# Designing a minibinder against a thioredoxin domain

A cysteine at the head of a Cys-Pro-Pro-Cys motif is the landmark of this site on a thioredoxin domain-containing protein from Betaproteobacteria. The binder is an 88-residue miniprotein. All structures and outcomes here are model predictions, untested by experiment.

Target sequence: MTAGGLKLFLLLALAAEPGFAVDRPSTAKTPLDFELSNGQQFVKLSSLPSMPTVVNFWRADCPPCVREMPELAALARNGKARVITVALQRPSETAAAPAEIQAALQPPLLSLHGPGDPRGLLARFGNRAGALPHTVILDTGRRACTQRTGEINRHWLAASLASCDQP

Starting binder: QMMMMMMRIIRRKIDQVLDIIEENDDDDGEYNFYFLYGGRNIFVKARVTGRKITFFVVVDYDDEDYYFYYYYDKSKGEFVFIRPIRRR

Backbone model:
Amino acid sequence: MTAGGLKLFLLLALAAEPGFAVDRPSTAKTPLDFELSNGQQFVKLSSLPSMPTVVNFWRADCPPCVREMPELAALARNGKARVITVALQRPSETAAAPAEIQAALQPPLLSLHGPGDPRGLLARFGNRAGALPHTVILDTGRRACTQRTGEINRHWLAASLASCDQP
Amino acid sequence: QMMMMMMRIIRRKIDQVLDIIEENDDDDGEYNFYFLYGGRNIFVKARVTGRKITFFVVVDYDDEDYYFYYYYDKSKGEFVFIRPIRRR
């Protein structure tokens, strides 16, 4: 492979094709990544086994965020997708959450903490407004299939995961 | 003044929530959003009824709650400001 797999010259974007309705580069979404703490070590998303993944951004003082947590925990337990929650707060604030929320955050759900200024992370995950809650469904290649800013439920999760498997 | 600045911030958040609701193509119902902005907790409840959306906003700042109530008519593309009120 003389190009070294770094075909980013494709980003030279061979772009000189006027008159094409070209969806090719923009529809091949870039895999998303982060490296965030679970309280003991940093977890890099791209280092986890490949599987459909739900990434949820939340805070303990966000009532709609708290209301949806049981459904996320239930999804994590059934094993159909990896569920990652990213708390946009200090670990001490997560530890102060009600006992039922702390129970929901236990394995197999992967509970991580985001940066002090989450704006860049949220924007990369499709949330420029910064409103919570925000949930992104990733395919096995870590590409965003669907997302929702606002409260989710079991139906939305199931439908979104199902459609993420479809071409 | 502070009230004027706060009203500008709230209007911006309302516009952002309106965009979110339109992008989600949400049915009639009640939708709740949270923002942390400049040390303020801003809660937005949007009630969608047909072409009308009412926004109830609570800003928790410096141990005081401030309330704002807005009405939006999709058919007119227009906000009607109801009023801010201060709660104890």

## 1. What happens with phenylalanine in place of Gln16 and leucine in place of Phe43?

Predicted affinity decreases sharply. In the starting binder, Gln16 on the first helix rests against the target's Ala129, and Phe43 on the second strand against its Pro63. The candidate cannot be placed reliably on the target, and either substitution could be responsible.

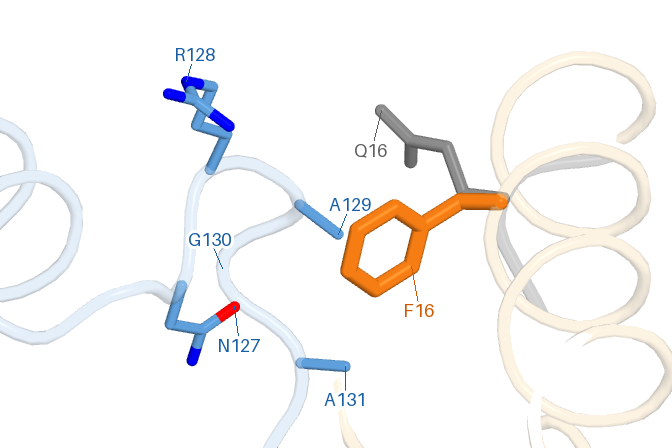
Phenylalanine replacing Gln16, overlaid on the earlier pose near Ala129, with the old side chain gray, the new one orange and target residues blue. Each close-up shows one of several predicted models, with close polar atoms joined by dashes; the discussion ignores those that don't recur across predictions.

## 2. How does the binder fare with tyrosine in place of Asn32 and glutamate in place of Leu36?

The predicted effect is strongly negative. Both positions lie on the first strand, where Asn32 meets the target's Pro64 and Leu36 grazes its Arg59. Glutamate might seem a natural partner for arginine, but the pair leaves no dependable binding arrangement.

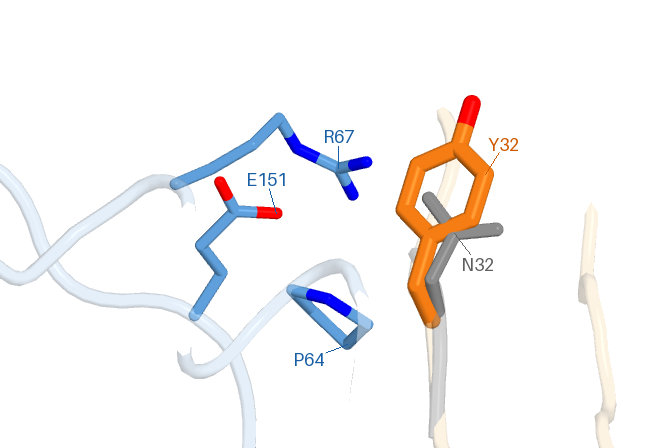
Tyrosine replacing Asn32, overlaid on the earlier pose near the target's Pro64, Arg67 and Glu151.

## 3. What about tryptophan in place of Leu36?

Predicted affinity decreases steeply. Leucine only brushes the target's Arg59, yet replacing it makes the whole docking uncertain. It may help support the binder's own strand.

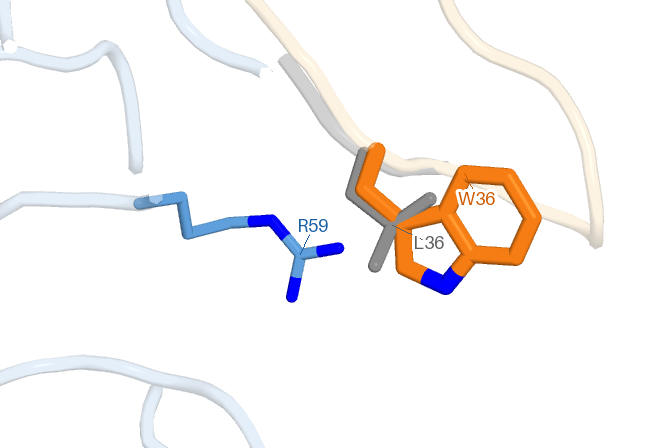
Tryptophan replacing Leu36, overlaid on the earlier pose beside the target's Arg59.

## 4. What does isoleucine in place of Phe33 do?

It has a large negative predicted effect. Phe33, on the first strand, lies against the target's Gly150, and without it no trustworthy complex emerges. Glycine leaves backbone uncovered, which a flat ring probably fits better than a branched side chain.

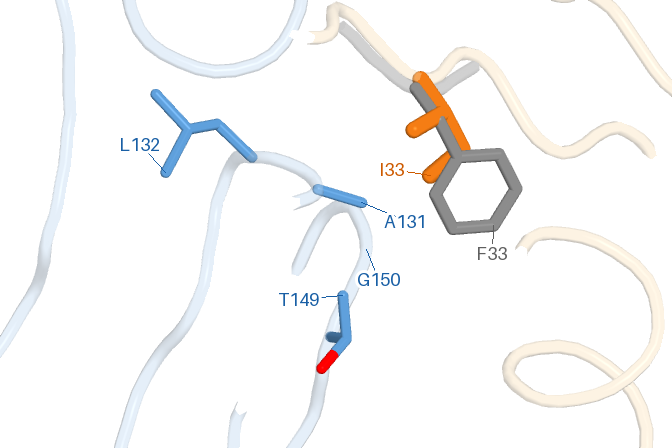
Isoleucine replacing Phe33, overlaid on the earlier pose near the target's Thr149 and Gly150.

## 5. What follows from methionine in place of Lys13, glutamine in place of Asn24, isoleucine in place of Asn32 and leucine in place of Phe35?

A large decrease in predicted affinity follows. On the binder's helix, Lys13 skims the target's Ala129 and Asn24 hydrogen-bonds to the Thr149 backbone. On its strand, Asn32 touches Pro64 and Phe35 covers Gly130 and Ala131. The candidate's placement is unreliable, and no single cause can be picked out.

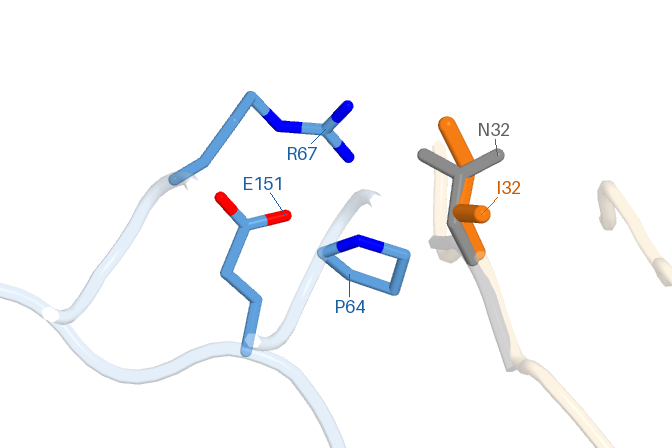
Isoleucine replacing Asn32, overlaid on the earlier pose near the target's Pro64 and Arg67.

## 6. How does serine in place of Phe33 compare?

The predicted effect is heavily negative. The ring that covers the target's Gly150 is gone, and the model finds no convincing fit. With both a small polar and a branched hydrophobic residue faring badly, ring shape appears to matter here.

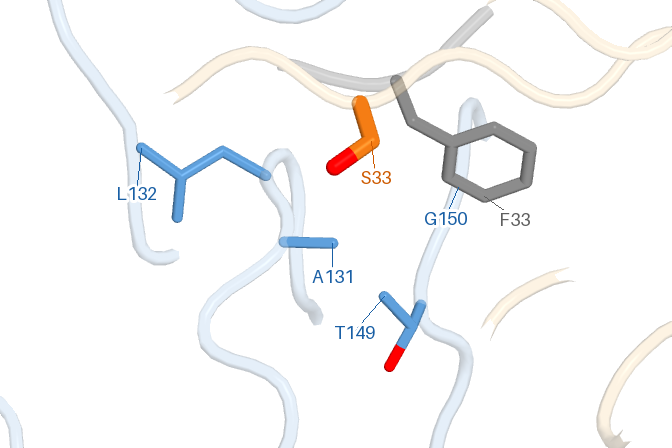
Serine replacing Phe33, overlaid on the earlier pose near the target's Ala131 and Gly150.

## 7. What changes with methionine in place of Gln16?

Predicted affinity decreases greatly. Methionine still rests on the target's Ala129, but the binder's Phe35 loses touch with Gly130. The helix substitution may disturb the neighbouring strand, though the contacts hardly account for so large a drop.

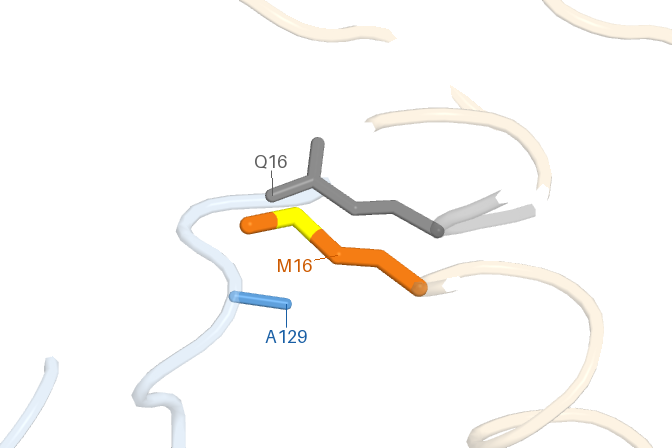
Methionine replacing Gln16, with the target's Ala129.

## 8. What is the effect of tyrosine in place of Phe43?

The predicted effect is positive, and this candidate becomes the best design so far. Tyrosine sits against the target's Pro63 just as phenylalanine does, a common pairing of aromatic and proline rings. Its added hydroxyl makes no clear new contact, so the gain is unexplained.

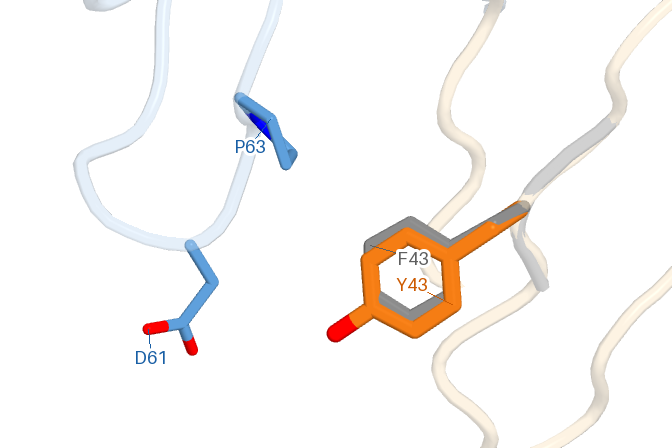
Tyrosine replacing Phe43, with the target's Asp61 and Pro63.

## 9. What comes of glutamine in place of Asn24, tyrosine in place of Phe33, methionine in place of Tyr34 and lysine in place of Arg87?

Predicted affinity increases, and all four substitutions carry forward. Gln24 keeps the contact with the target's Arg148 and the hydrogen bond to the Thr149 backbone. Tyr33 still covers Thr149 and Gly150 and now reaches Ala131. Lys87, on the fifth strand, has no lasting target contact.

On the first strand, Met34 gives up tyrosine's hydrogen bond to Arg59 and its packing against Leu132. It still lies along Arg59, Asp61 and Cys62, and keeps the backbone-to-backbone hydrogen bond with Leu132. Nearby, the binder's Asn41 gains a hydrogen bond to Asp61, and Tyr43 gains one to that residue's backbone. The slimmer methionine may let these neighbours settle closer, but the credit belongs to the set.

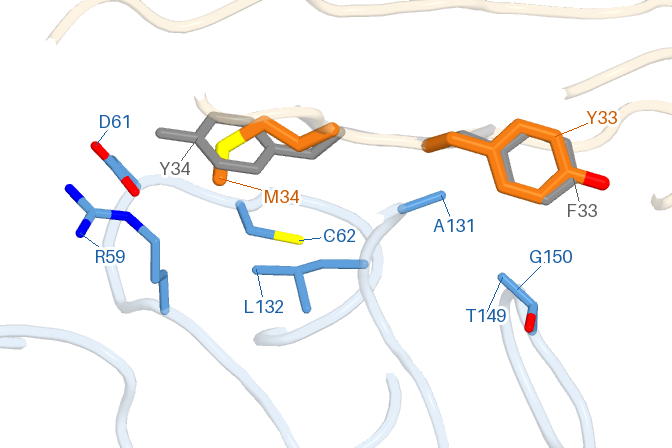
Methionine replacing Tyr34 and tyrosine replacing Phe33, with target residues including Cys62, Leu132 and Gly150.

## 10. What happens with phenylalanine in place of Gln16, leucine in place of Gln24, tryptophan in place of Met34 and tyrosine in place of Asn41?

The predicted effect is severely negative, and the binder's position becomes uncertain. Leucine cannot supply a side-chain hydrogen bond to the target's Thr149, while larger rings arrive at the contacts with Ala129, Cys62 and Asp61. Lost bonding or crowding could be the cause.

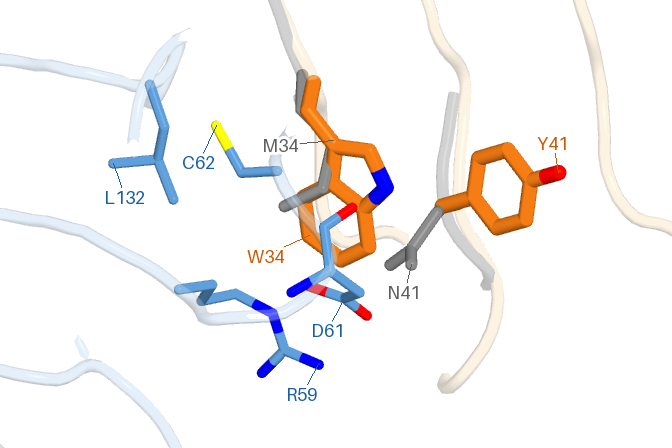
Tryptophan replacing Met34 and tyrosine replacing Asn41, overlaid on the earlier pose near the target's Asp61 and Cys62.

## 11. How about isoleucine in place of Gln16, valine in place of Ile20, aspartate in place of Gln24 and leucine in place of Asn41?

Predicted affinity decreases sharply, with no dependable docking. The three helix substitutions shorten side chains that reach the target's Ala129, Thr149 and Arg148. On the second strand, leucine cannot make asparagine's hydrogen bond to Asp61. Any of these may contribute.

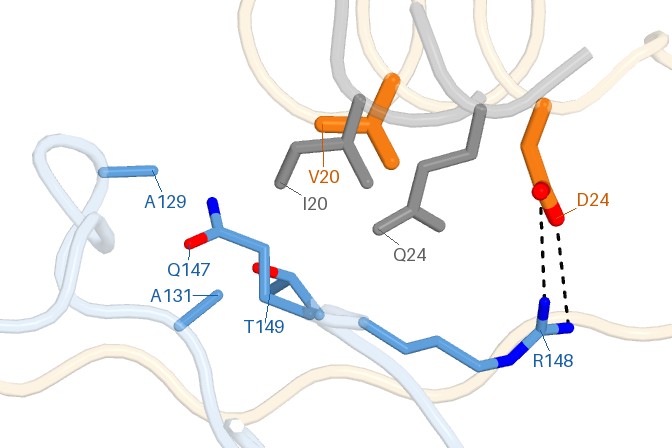
Valine replacing Ile20 and aspartate replacing Gln24, with target residues including Arg148 and Thr149.

## 12. What results from lysine in place of Gln24, glutamate in place of Tyr33, phenylalanine in place of Met34 and arginine in place of Phe35?

The result is a strongly negative predicted effect, and no reliable complex. Lysine brings positive charge near the target's Arg148, and a ring replaces methionine beside Cys62. Charged side chains also replace the rings covering Gly150 and the Ala129 to Ala131 loop, surfaces that probably offer little to offset buried charge.

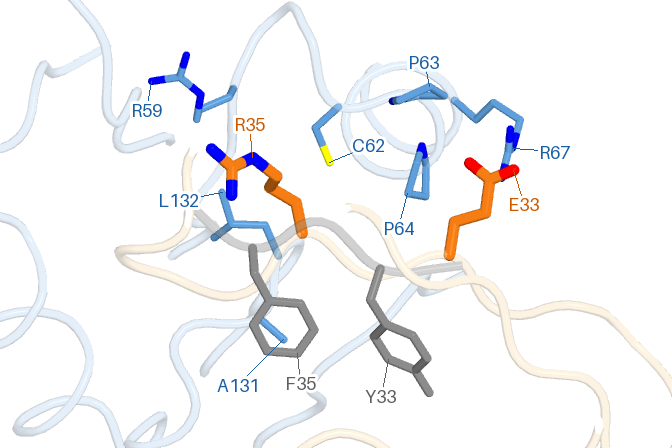
Glutamate replacing Tyr33 and arginine replacing Phe35, overlaid on the earlier pose near the target's Ala131 and Leu132.

## 13. What do asparagine in place of Asp26, methionine in place of Tyr31, phenylalanine in place of Tyr33 and alanine in place of Phe35 do together?

Together they decrease predicted affinity greatly and leave the binding arrangement in doubt. The binder's loop residue Asp26 loses the charge needed for its salt bridge with the target's Arg148, which Tyr31 on the first strand only grazes. Position 33 stays aromatic, but alanine is probably too small to cover the Ala129 to Ala131 loop.

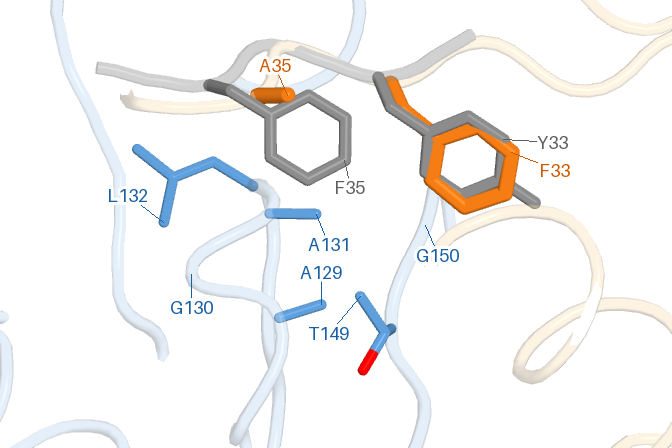
Phenylalanine replacing Tyr33 and alanine replacing Phe35, with target residues including Gly130, Ala131 and Gly150.

## 14. What about lysine in place of Glu22?

Predicted affinity is essentially unchanged, and the substitution is not kept. Neither side chain at this helix position stays in touch with the target, which likely explains why reversing the charge matters so little.

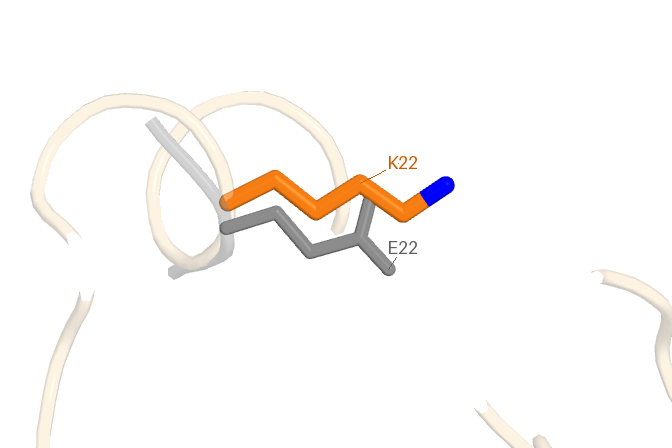
Lysine replacing Glu22, with no target residue near enough to draw.

## 15. What follows from leucine in place of Lys13, glycine in place of Gln24, aspartate in place of Asn32 and isoleucine in place of Tyr43?

The predicted effect is negative and large. Asp32 stays on the target's Pro64 and gains a salt bridge with Arg67, but sits near the like-charged Glu151. Leu13 and Gly24 make no lasting contact, while Ile43 only skims Pro63 and lacks the hydrogen bond to Asp61.

The binder's Asp26, Met34 and Phe35 also lose contact with Arg148, Arg59 and Gly130, respectively. The interface appears to loosen broadly.

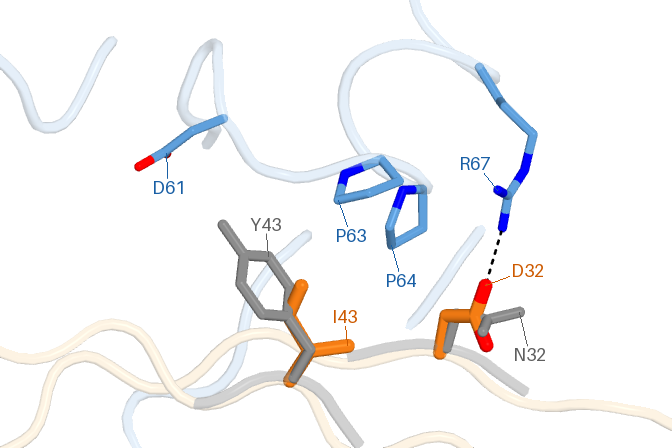
Aspartate replacing Asn32 and isoleucine replacing Tyr43, with the target's Asp61, Pro63, Pro64 and Arg67.

## 16. How does the binder fare with leucine in place of Asp26, arginine in place of Tyr31, aspartate in place of Asn32 and methionine in place of Tyr43?

Predicted affinity decreases. Asp32 again pairs with the target's Arg67, but Leu26 gives up the salt bridge with Arg148, and Arg31 has no steady contact. Met43 keeps Pro63 without the hydrogen bond to the Asp61 backbone. The losses seem to outweigh the new charge pair.

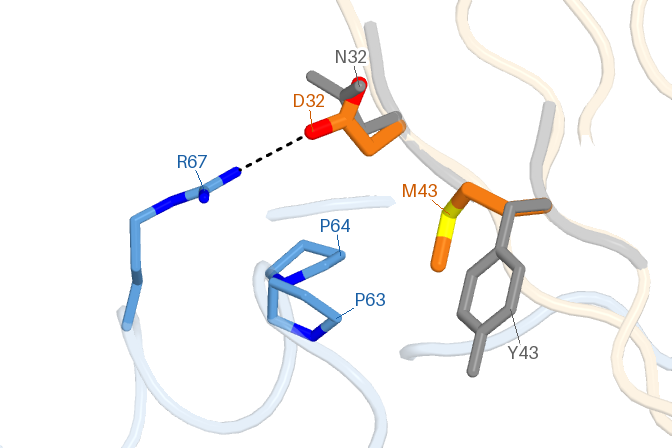
Aspartate replacing Asn32 and methionine replacing Tyr43 near the target's Pro63, Pro64 and Arg67, with the old binder overlaid on the new pose.

## 17. What changes with valine in place of Ile10 and lysine in place of Asn41?

The predicted effect is positive, making this the best design so far. Lys41 packs against the target's Asp61 and trades a hydrogen bond for a salt bridge, despite the like charge of nearby Arg59. Helix position 10 has no steady target contact before or after, so lysine is the likelier cause, though it is not tested alone.

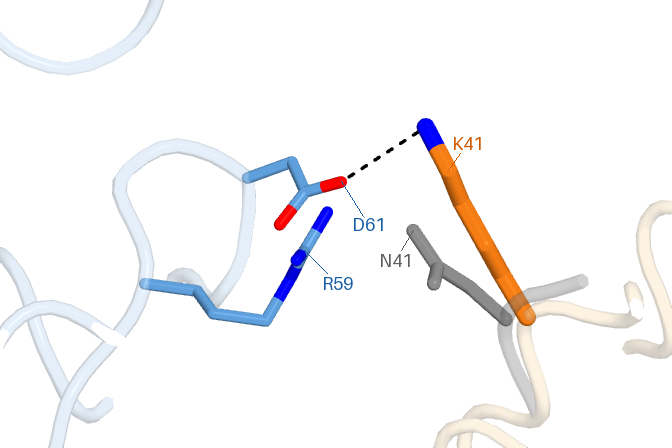
Lysine replacing Asn41, with the target's Arg59 and Asp61.

## 18. What does glutamate in place of Tyr31 do?

It decreases predicted affinity and is not kept. Where tyrosine merely brushes the target's Arg148, glutamate forms a salt bridge with it and a hydrogen bond to the Glu151 backbone. These gains do not explain the outcome. Perhaps the ring supports the binder's fold, or stripping water from the new charge costs too much.

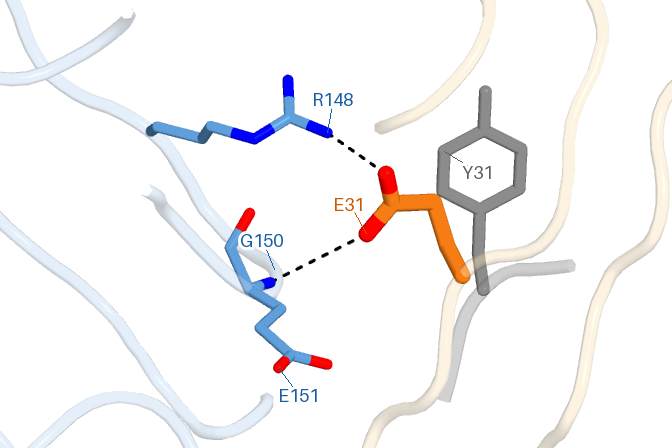
Glutamate replacing Tyr31, with the target's Arg148, Gly150 and Glu151.

## What does this target want from a binder?

The best design overall is candidate 17, which also carries the substitutions from candidates 8 and 9. Its predicted affinity is far above that of the start, and its interface is modelled with confidence.

Final binder: QMMMMMMRIVRRKIDQVLDIIEEQDDDDGEYNYMFLYGGRKIYVKARVTGRKITFFVVVDYDDEDYYFYYYYDKSKGEFVFIRPIRKR

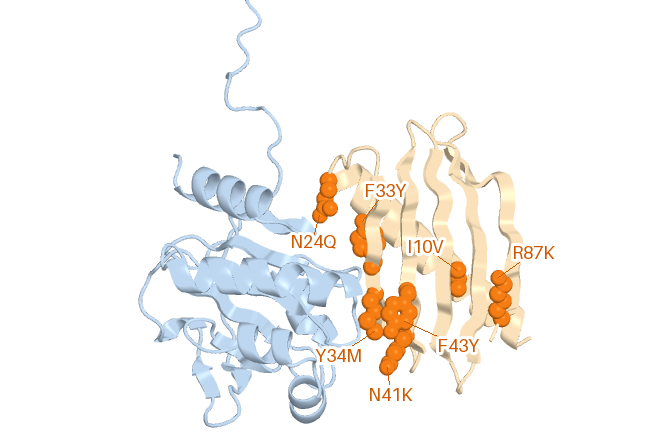
The final complex, with the target pale blue, the binder pale orange and side chains that differ from the start as orange spheres.

The predictions favor a central binder strand with aromatic rings at 33 and 35, covering the target's Gly150 and its Ala129 to Ala131 loop. Between them, Met34 lies against Cys62 and bonds to the Leu132 backbone. Asn32 meets Pro64, and Leu36 meets Arg59.

On one flank, they favor a positive Lys41 against the target's Asp61, and Tyr43 with its ring on Pro63 and a hydrogen bond to the Asp61 backbone. On the other, they favor Gln16 at Ala129, Ile20 on Thr149, an amide at 24 for the Thr149 backbone, and a negative Asp26 against Arg148.

They argue against non-aromatic residues at 33, methionine at 16, tryptophan at 36 and glutamate at 31. Losing the rings at 35 or 43, or the charge at 26, also looks costly, though each is tested only alongside other substitutions. A new salt bridge is not enough in itself to raise predicted affinity.